The target is a 4Fe-4S domain-containing protein from Chloroflexota, and the sequence we use may be just one domain of it. Our binder is a 67-residue minibinder.

Here is the target: MLIEDYEIELFTPPWNPGGNRFAVRARFATNISKVLPYLNAVLPDAHYVPEMNTLMLKRGSLLIAFHPYEIAITDAPDRQEAERQLKPLIDLVNQTWQNRQEITPRLQSRPRPTHLAIYKLLPRTNCRQCGEATCYIFATKLMLSLKELEQCTPLFEPEYAAQFSALREMLTA

And here is the starting design: RFSLREFFKNNPAAKEFLKEIEDLIDTIGSASDLKKLFKKHKKQVESPPEMAWAFYQLKQIIEQMEQ

The predicted pose of the binder on its target:
């Protein structure tokens, strides 16, 4: 097994100091960077960044990051839920490593929809209803998750219904 | 629904990084400027998946601008 022992750490996140949600980390002594290309191959929704030795998953409102000595999850309500979320991820790393001879590793990031692809589906009126100077800037901030699609209020008009649906699908992939 | 802005809203340690990204995007900064920002923060991203996500998306933007 690549990860045999790990410590679960919960921290009060800086954005929620009240303590009802915790940032979650599993820390371990083994460098897991070598498994990441194999995880990238078996997880079609993985966001692999070879330059950072990091692989990320987006699961609903949660982000999961696989780092060389750590698996991090954006938050959990308590330790029991943190353990429930982390156990399958640790098992996935170990199982993927065990089966690596049967996996062709994917060494590069997967192609993803670009901010230009997002921009082409926006109304491109530069109306500023979203608070941004141009639709191009809005598309770039959508890609970065700095804006939400629903802030482009013209998309709610019937003439944009198909584009709105396509954007929702693209941004949740 | 994930929002990077909501994550950084009350996170003073990451506040400067978010401001730098938005300033470059708002001024339609060059791929070279974005690369400098990426390199400046790349080794300092340790734990929050939100930072890793921001760097991943920034990398994609840089690559497209260079095509």
């Amino acid at each position: 097994m690549l990860i045999e022992d790990y410590e679960i750490e919960l921290f009060t996140p800086p954005w929620n100091p009240g303590g009802n949600r915790f940032a979650v980390r599993a820390r371990f002594a083994t460098n897991i960077s070598k498994v990441l290309p194999y995880l990238n191959a078996v997880l079609p929704d993985a966001h692999y960044v070879p330059e950072m030795n990091t692989l990320m998953l987006k699961r609903g409102s949660l982000l999961i990051a696989f780092h060389p000595y750590e698996i991090a999850i954006t938050d959990a309500p308590d330790r029991q839920e943190a353990e429930r979320q982390l156990k399958p991820l640790i098992d996935l790393v170990n199982q993927t490593w065990q089966n690596r001879q049967e996996i062709t590793p994917r060494l590069q990031s997967r192609p993803r929809p670009t901010h230009l692809a997002i921009y082409k589906l926006l109304p491109r009126t530069n109306c500023r209803q979203c608070g941004e100077a141009t639709c191009y800037i809005f598309a770039t901030k959508l890609m970065l998750s700095l804006k939400e699609l629903e802030q482009c209020t013209p998309l709610f008009e019937p003439e944009y219904a198909a584009q709105f649906s396509a954007l929702r699908e693209m941004l949740t992939a | 629904r994930f929002s990077l802005r909501e994550f950084f809203k009350n996170n003073p340690a990451a506040k400067e990084f978010l401001k730098e990204i938005e300033d470059l995007i708002d001024t339609i900064g060059s791929a070279s400027d974005l690369k400098k920002l990426f390199k400046k923060h790349k080794k300092q991203v340790e734990s929050p998946p939100e930072m890793a996500w921001a760097f991943y998306q920034l990398k994609q933007i840089i690559e497209q601008m260079e095509q």

The site spans a stretch of the target's sheet, including H47, M56 and L63, and a neighbouring helix carrying K141, M143 and L144. Loops around them contribute W15, T114 and S145. Every structure and every effect on binding that we discuss is computed, and none has been measured. We compare each mutant with the incumbent, the best design so far, and substitutions always belong to the binder.

## Mutant 1: D26F and A52K

Looking at D26F with A52K, the predicted binding verdict is strongly unfavorable. In the incumbent, D26 on helix 2 forms a salt bridge with the target's K141, while A52 on helix 4 grazes the target's M52, M56 and H67. The mutant cannot be placed with confidence. Phenylalanine gives up the charge pair, and lysine brings a long, charged chain to a partly hydrophobic spot. Either could be responsible.

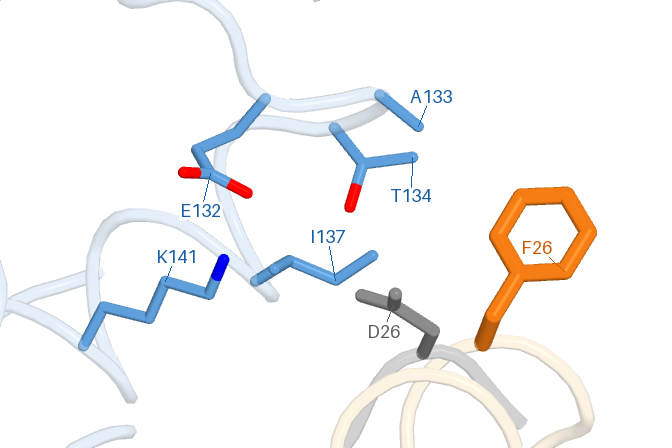
D26F beside the target's E132, I137 and K141, with the old side chain gray, the new one orange and target residues blue. These views use one predicted model apiece and draw its polar contacts as dashes; the discussion ignores those that don't recur across predictions.

## Mutant 2: R5E and E46W

We try R5E with E46W, and modelled binding drops. R5, on helix 1, hydrogen-bonds to the backbone of the target's L146, and the loop residue E46 reaches the target's H67 through its own backbone. Reversing the charge at position 5 might relieve repulsion from the target's K141, but glutamate cannot donate a hydrogen bond as arginine does. With no reliable pose, we cannot separate that from the effect of a bulky tryptophan.

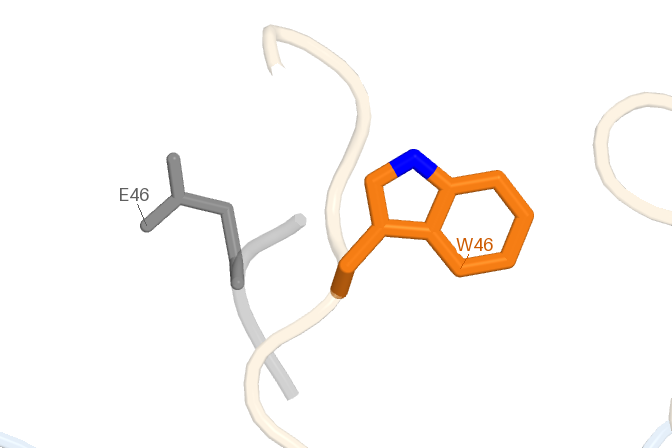
E46W, with the mutant laid onto the earlier design's pose and no target residue near enough to draw.

## Mutant 3: F2L and F7Y

Relative to the incumbent, F2L with F7Y is predicted to disfavor complex formation. F2, in the binder's opening loop, rests against the target's L63 and S145, and F7 on helix 1 lies against the target's W15. One substitution trades a ring for a branched chain, and the other adds a hydroxyl. The resulting placement is uncertain, and we cannot apportion the loss.

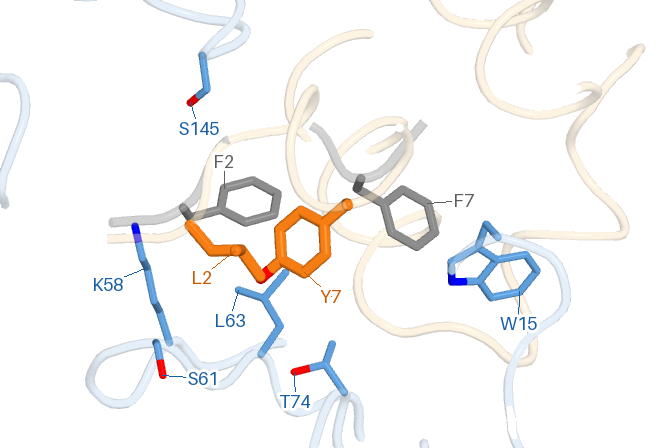
F2L and F7Y among the target's W15, K58, L63 and S145.

## Mutant 4: N11Q

For N11Q, the computed effect on binding is unfavorable. N11 sits in the loop after helix 1 and only brushes the target's W15. Glutamine keeps the amide and adds a methylene, yet no trustworthy complex emerges. So faint a contact does not explain the result.

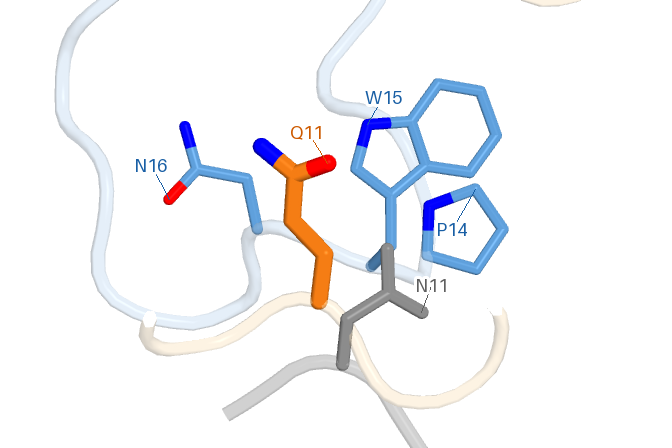
N11Q near the target's P14, W15 and N16.

## Mutant 5: N11S and Y56F

With N11S and Y56F together, the predicted verdict on binding is unfavorable. Y56, on helix 4, hydrogen-bonds to the target's H47 and packs against that residue, V49 and M56. Phenylalanine keeps the ring but lacks the hydroxyl. That is a plausible cost, but the pose is unresolved, and serine also shortens the binder's position 11 beside the target's W15.

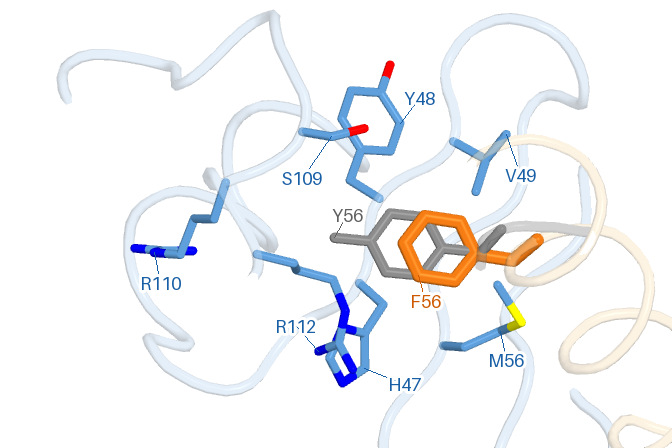
Y56F with the target's H47, V49 and M56.

## Mutant 6: Y56Q

We try Y56Q alone, and binding falls sharply in the model. Glutamine can form hydrogen bonds, but it has no broad, flat face to lay against the target's H47, V49 and M56. Although we have no dependable pose to inspect, this suggests that polarity alone cannot replace the tyrosine.

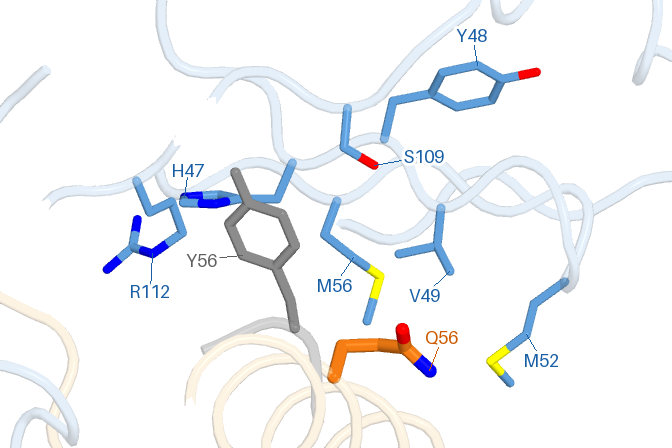
Y56Q beside the target's H47, V49 and M56.

## Mutant 7: W53R

Compared with the incumbent, W53R is expected to strongly disfavor the complex. W53, on helix 4, covers the target's H47, M56, K58 and L63 and hydrogen-bonds to its S145. The arginine mutant finds no convincing position. Presumably it loses the indole's wide packing surface while putting a positive charge close to the target's K58.

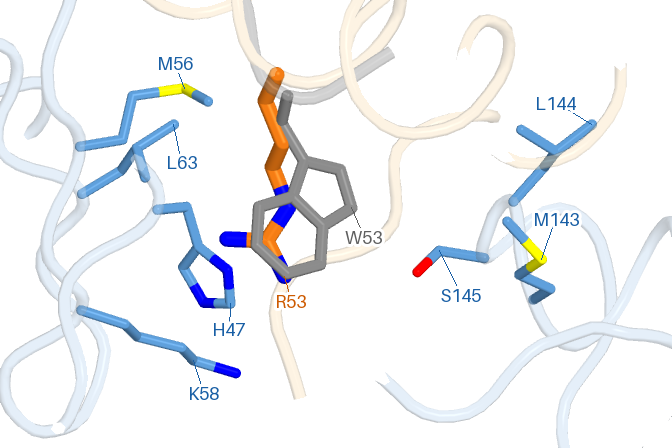
W53R among the target's H47, M56, K58, L63 and S145.

## Mutant 8: Y56H

The predicted effect of Y56H on binding is unfavorable. Histidine offers a ring and hydrogen-bonding groups, but with less reach toward the target's H47 and V49, and again the docking is doubtful. It costs less than glutamine does. Our replacements at this position are consistent with a need for both a sizeable ring and a polar tip.

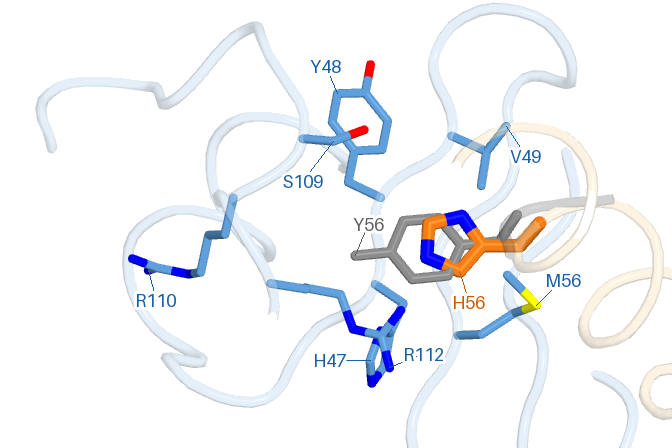
Y56H near the target's H47, V49 and M56.

## Mutant 9: Q60R

Looking at Q60R, the predicted binding verdict is strongly favorable. Q60, on helix 4, simply leans on the target's M143. Arginine keeps that contact, packs against the target's R112, and hydrogen-bonds to the backbone of R112 and P113. Notice that a nearby arginine on the target is no obstacle here: backbone carbonyls are good partners for a guanidinium group, and reaching them probably explains the gain. This mutant becomes the incumbent.

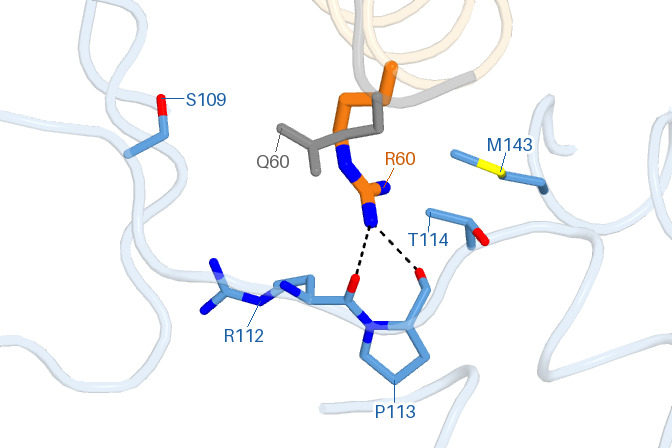
Q60R with the target's R112, P113 and M143.

## Mutant 10: Q64A

We try Q64A, and modelled binding holds steady. Q64, near the end of helix 4, hydrogen-bonds to the target's T114 and packs against T114, H115 and L116. Alanine retains only the packing on T114, so the other contacts appear dispensable. The incumbent stays.

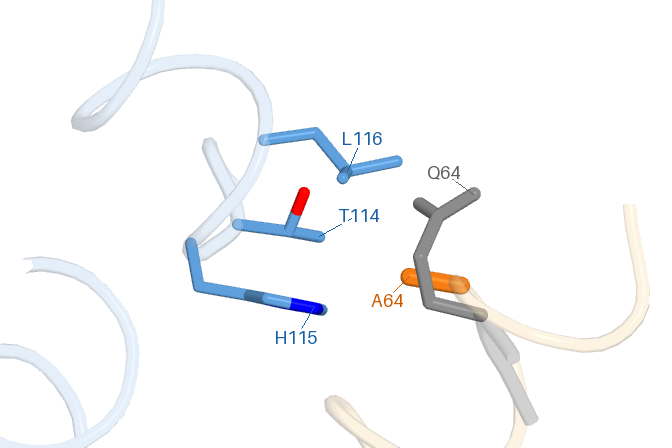
Q64A beside the target's T114, H115 and L116.

## Mutant 11: I21L and A52S

Relative to the incumbent, I21L with A52S is predicted to favor complex formation. On helix 2, I21 hardly reaches the target's L144, whereas leucine, branching farther from the backbone, packs against it. At the binder's position 52, serine contacts the target's M56 just as alanine does. Better hydrophobic packing is a tempting explanation, but neither substitution is tested alone. We carry both forward.

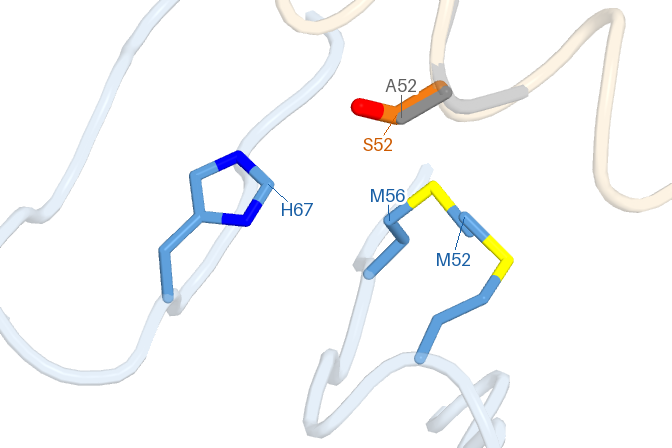
A52S near the target's M52, M56 and H67.

## Mutant 12: N10P

For N10P, the computed effect on binding is strongly unfavorable. N10, at the end of helix 1, skims the target's W15 and P17, and proline packs against P14 and W15. Elsewhere, the binder's V45 gains contact with the target's M52, while the binder's R1 loses its salt bridge to the target's E150. Proline has no backbone NH and may distort the helix, outweighing the added packing.

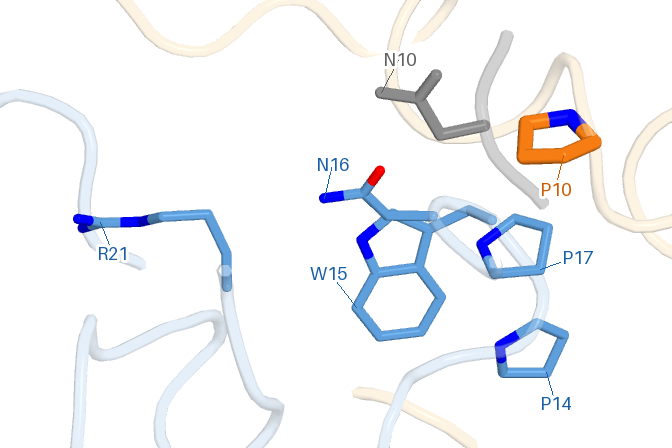
N10P with the target's P14, W15 and P17.

## Mutant 13: S47T

On S47T, the predicted binding verdict is neutral. In the incumbent, this loop serine makes only glancing contact with the target's R25, and threonine is similarly marginal against the target's H67. The extra methyl seems to find little to do, and we keep serine.

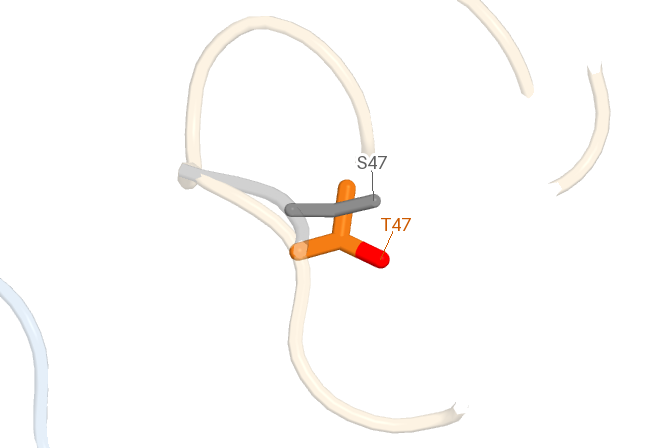
S47T, with no target residue close enough to appear.

## Mutant 14: D26T

We try D26T, and predicted binding drops. Threonine escapes the like charge of the target's E132, but gives up the salt bridge to K141 and only grazes I137. The binder's I25 also loses its packing on the target's K141, though the binder's P48 gains contact with the target's W15. The salt bridge appears to be worth the nearby repulsion, which also fits the earlier mutant containing D26F.

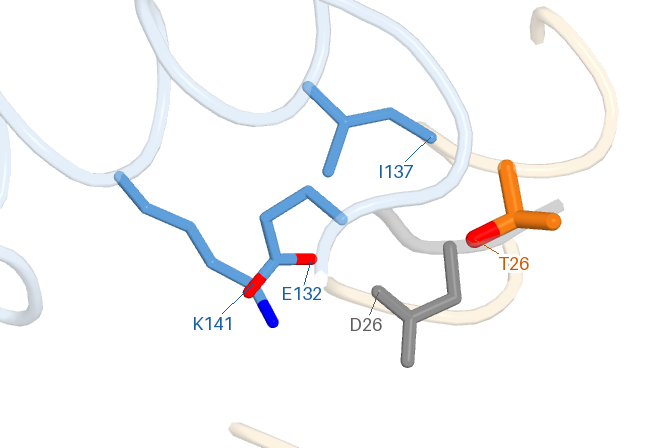
D26T among the target's E132, I137 and K141.

## Mutant 15: Q64N

Against the incumbent, Q64N is expected to disfavor the complex. The shorter amide still touches the target's T114, but loses the hydrogen bond and the packing on H115 and L116. Alanine loses these too without penalty, so the contacts do not explain the difference. Asparagine's lower helix propensity might.

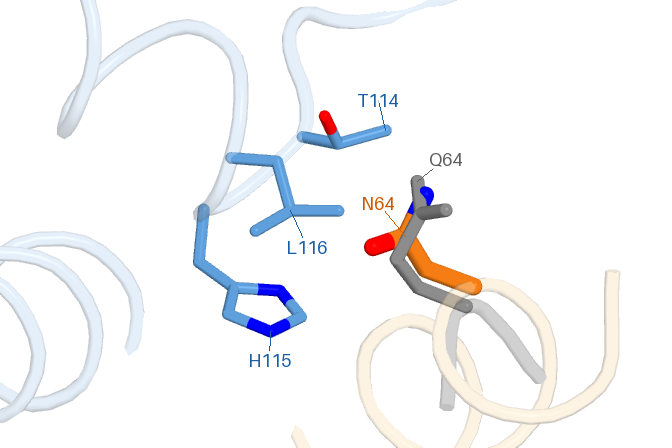
Q64N beside the target's T114, H115 and L116.

## Mutant 16: F2L

Taken alone, F2L has a favorable predicted effect on binding. Leucine keeps phenylalanine's packing against the target's K58, L63 and S145, and its backbone hydrogen bond with G60. It drops the contact with the target's S61, and the binder's R1 stops packing on the target's E148. These losses do not explain a gain, though the smaller side chain may fit more comfortably. The result casts suspicion on F7Y in the earlier pair, but the background has changed too. F2L joins the incumbent.

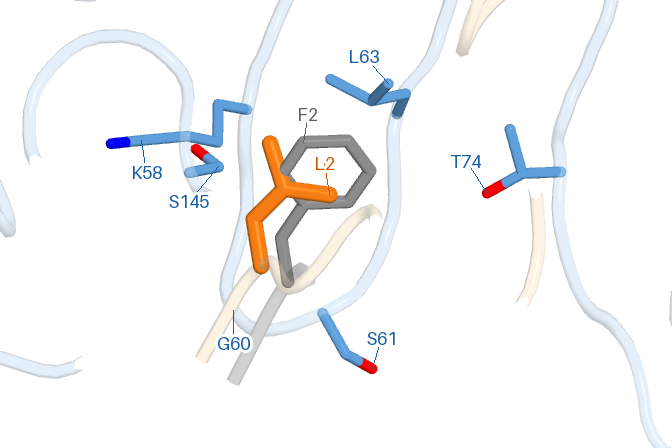
F2L among the target's K58, G60, S61, L63 and S145.

## Mutant 17: P48V

Looking at P48V, the predicted binding verdict is neutral. P48, in the loop before helix 4, packs against the target's W15. Valine only brushes W15 and R25, while the binder's S47 gains a backbone hydrogen bond to that same target arginine. These changes may offset each other, and we keep proline.

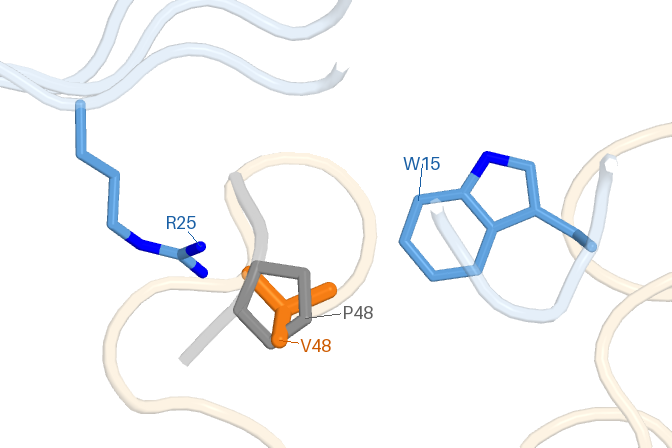
P48V near the target's W15 and R25.

## What this target wants

The best design carries F2L, I21L, A52S and Q60R. It is predicted to bind far better than the start, and its modelled interface is confident.

Here is its sequence: RLSLREFFKNNPAAKEFLKELEDLIDTIGSASDLKKLFKKHKKQVESPPEMSWAFYQLKRIIEQMEQ

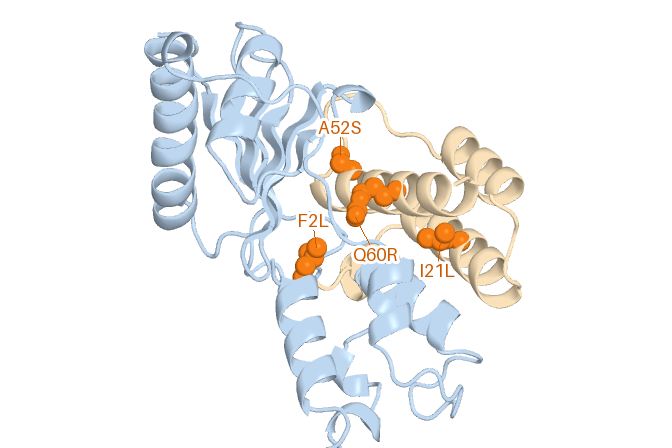
The whole final complex, with the target pale blue, the binder pale orange and side chains that differ from the start as orange spheres.

The predictions favor an interface built on the binder's helix 4. They favor tryptophan at 53 over the target's sheet, tyrosine at 56 to pack and hydrogen-bond with the target's H47, and arginine at 60 to reach the backbone of the target's R112 and P113.

Around that core, they favor leucine at binder position 2, an acid at 26 facing the target's K141, and leucine at 21 with serine at 52, supported only as a pair. Binder positions 47 and 48 tolerate the modest changes tried, and 64 accepts alanine.

On the binder, the predictions argue against arginine at 53, smaller side chains at 56, losing the charge at 26, proline at 10, glutamine at 11 and asparagine at 64.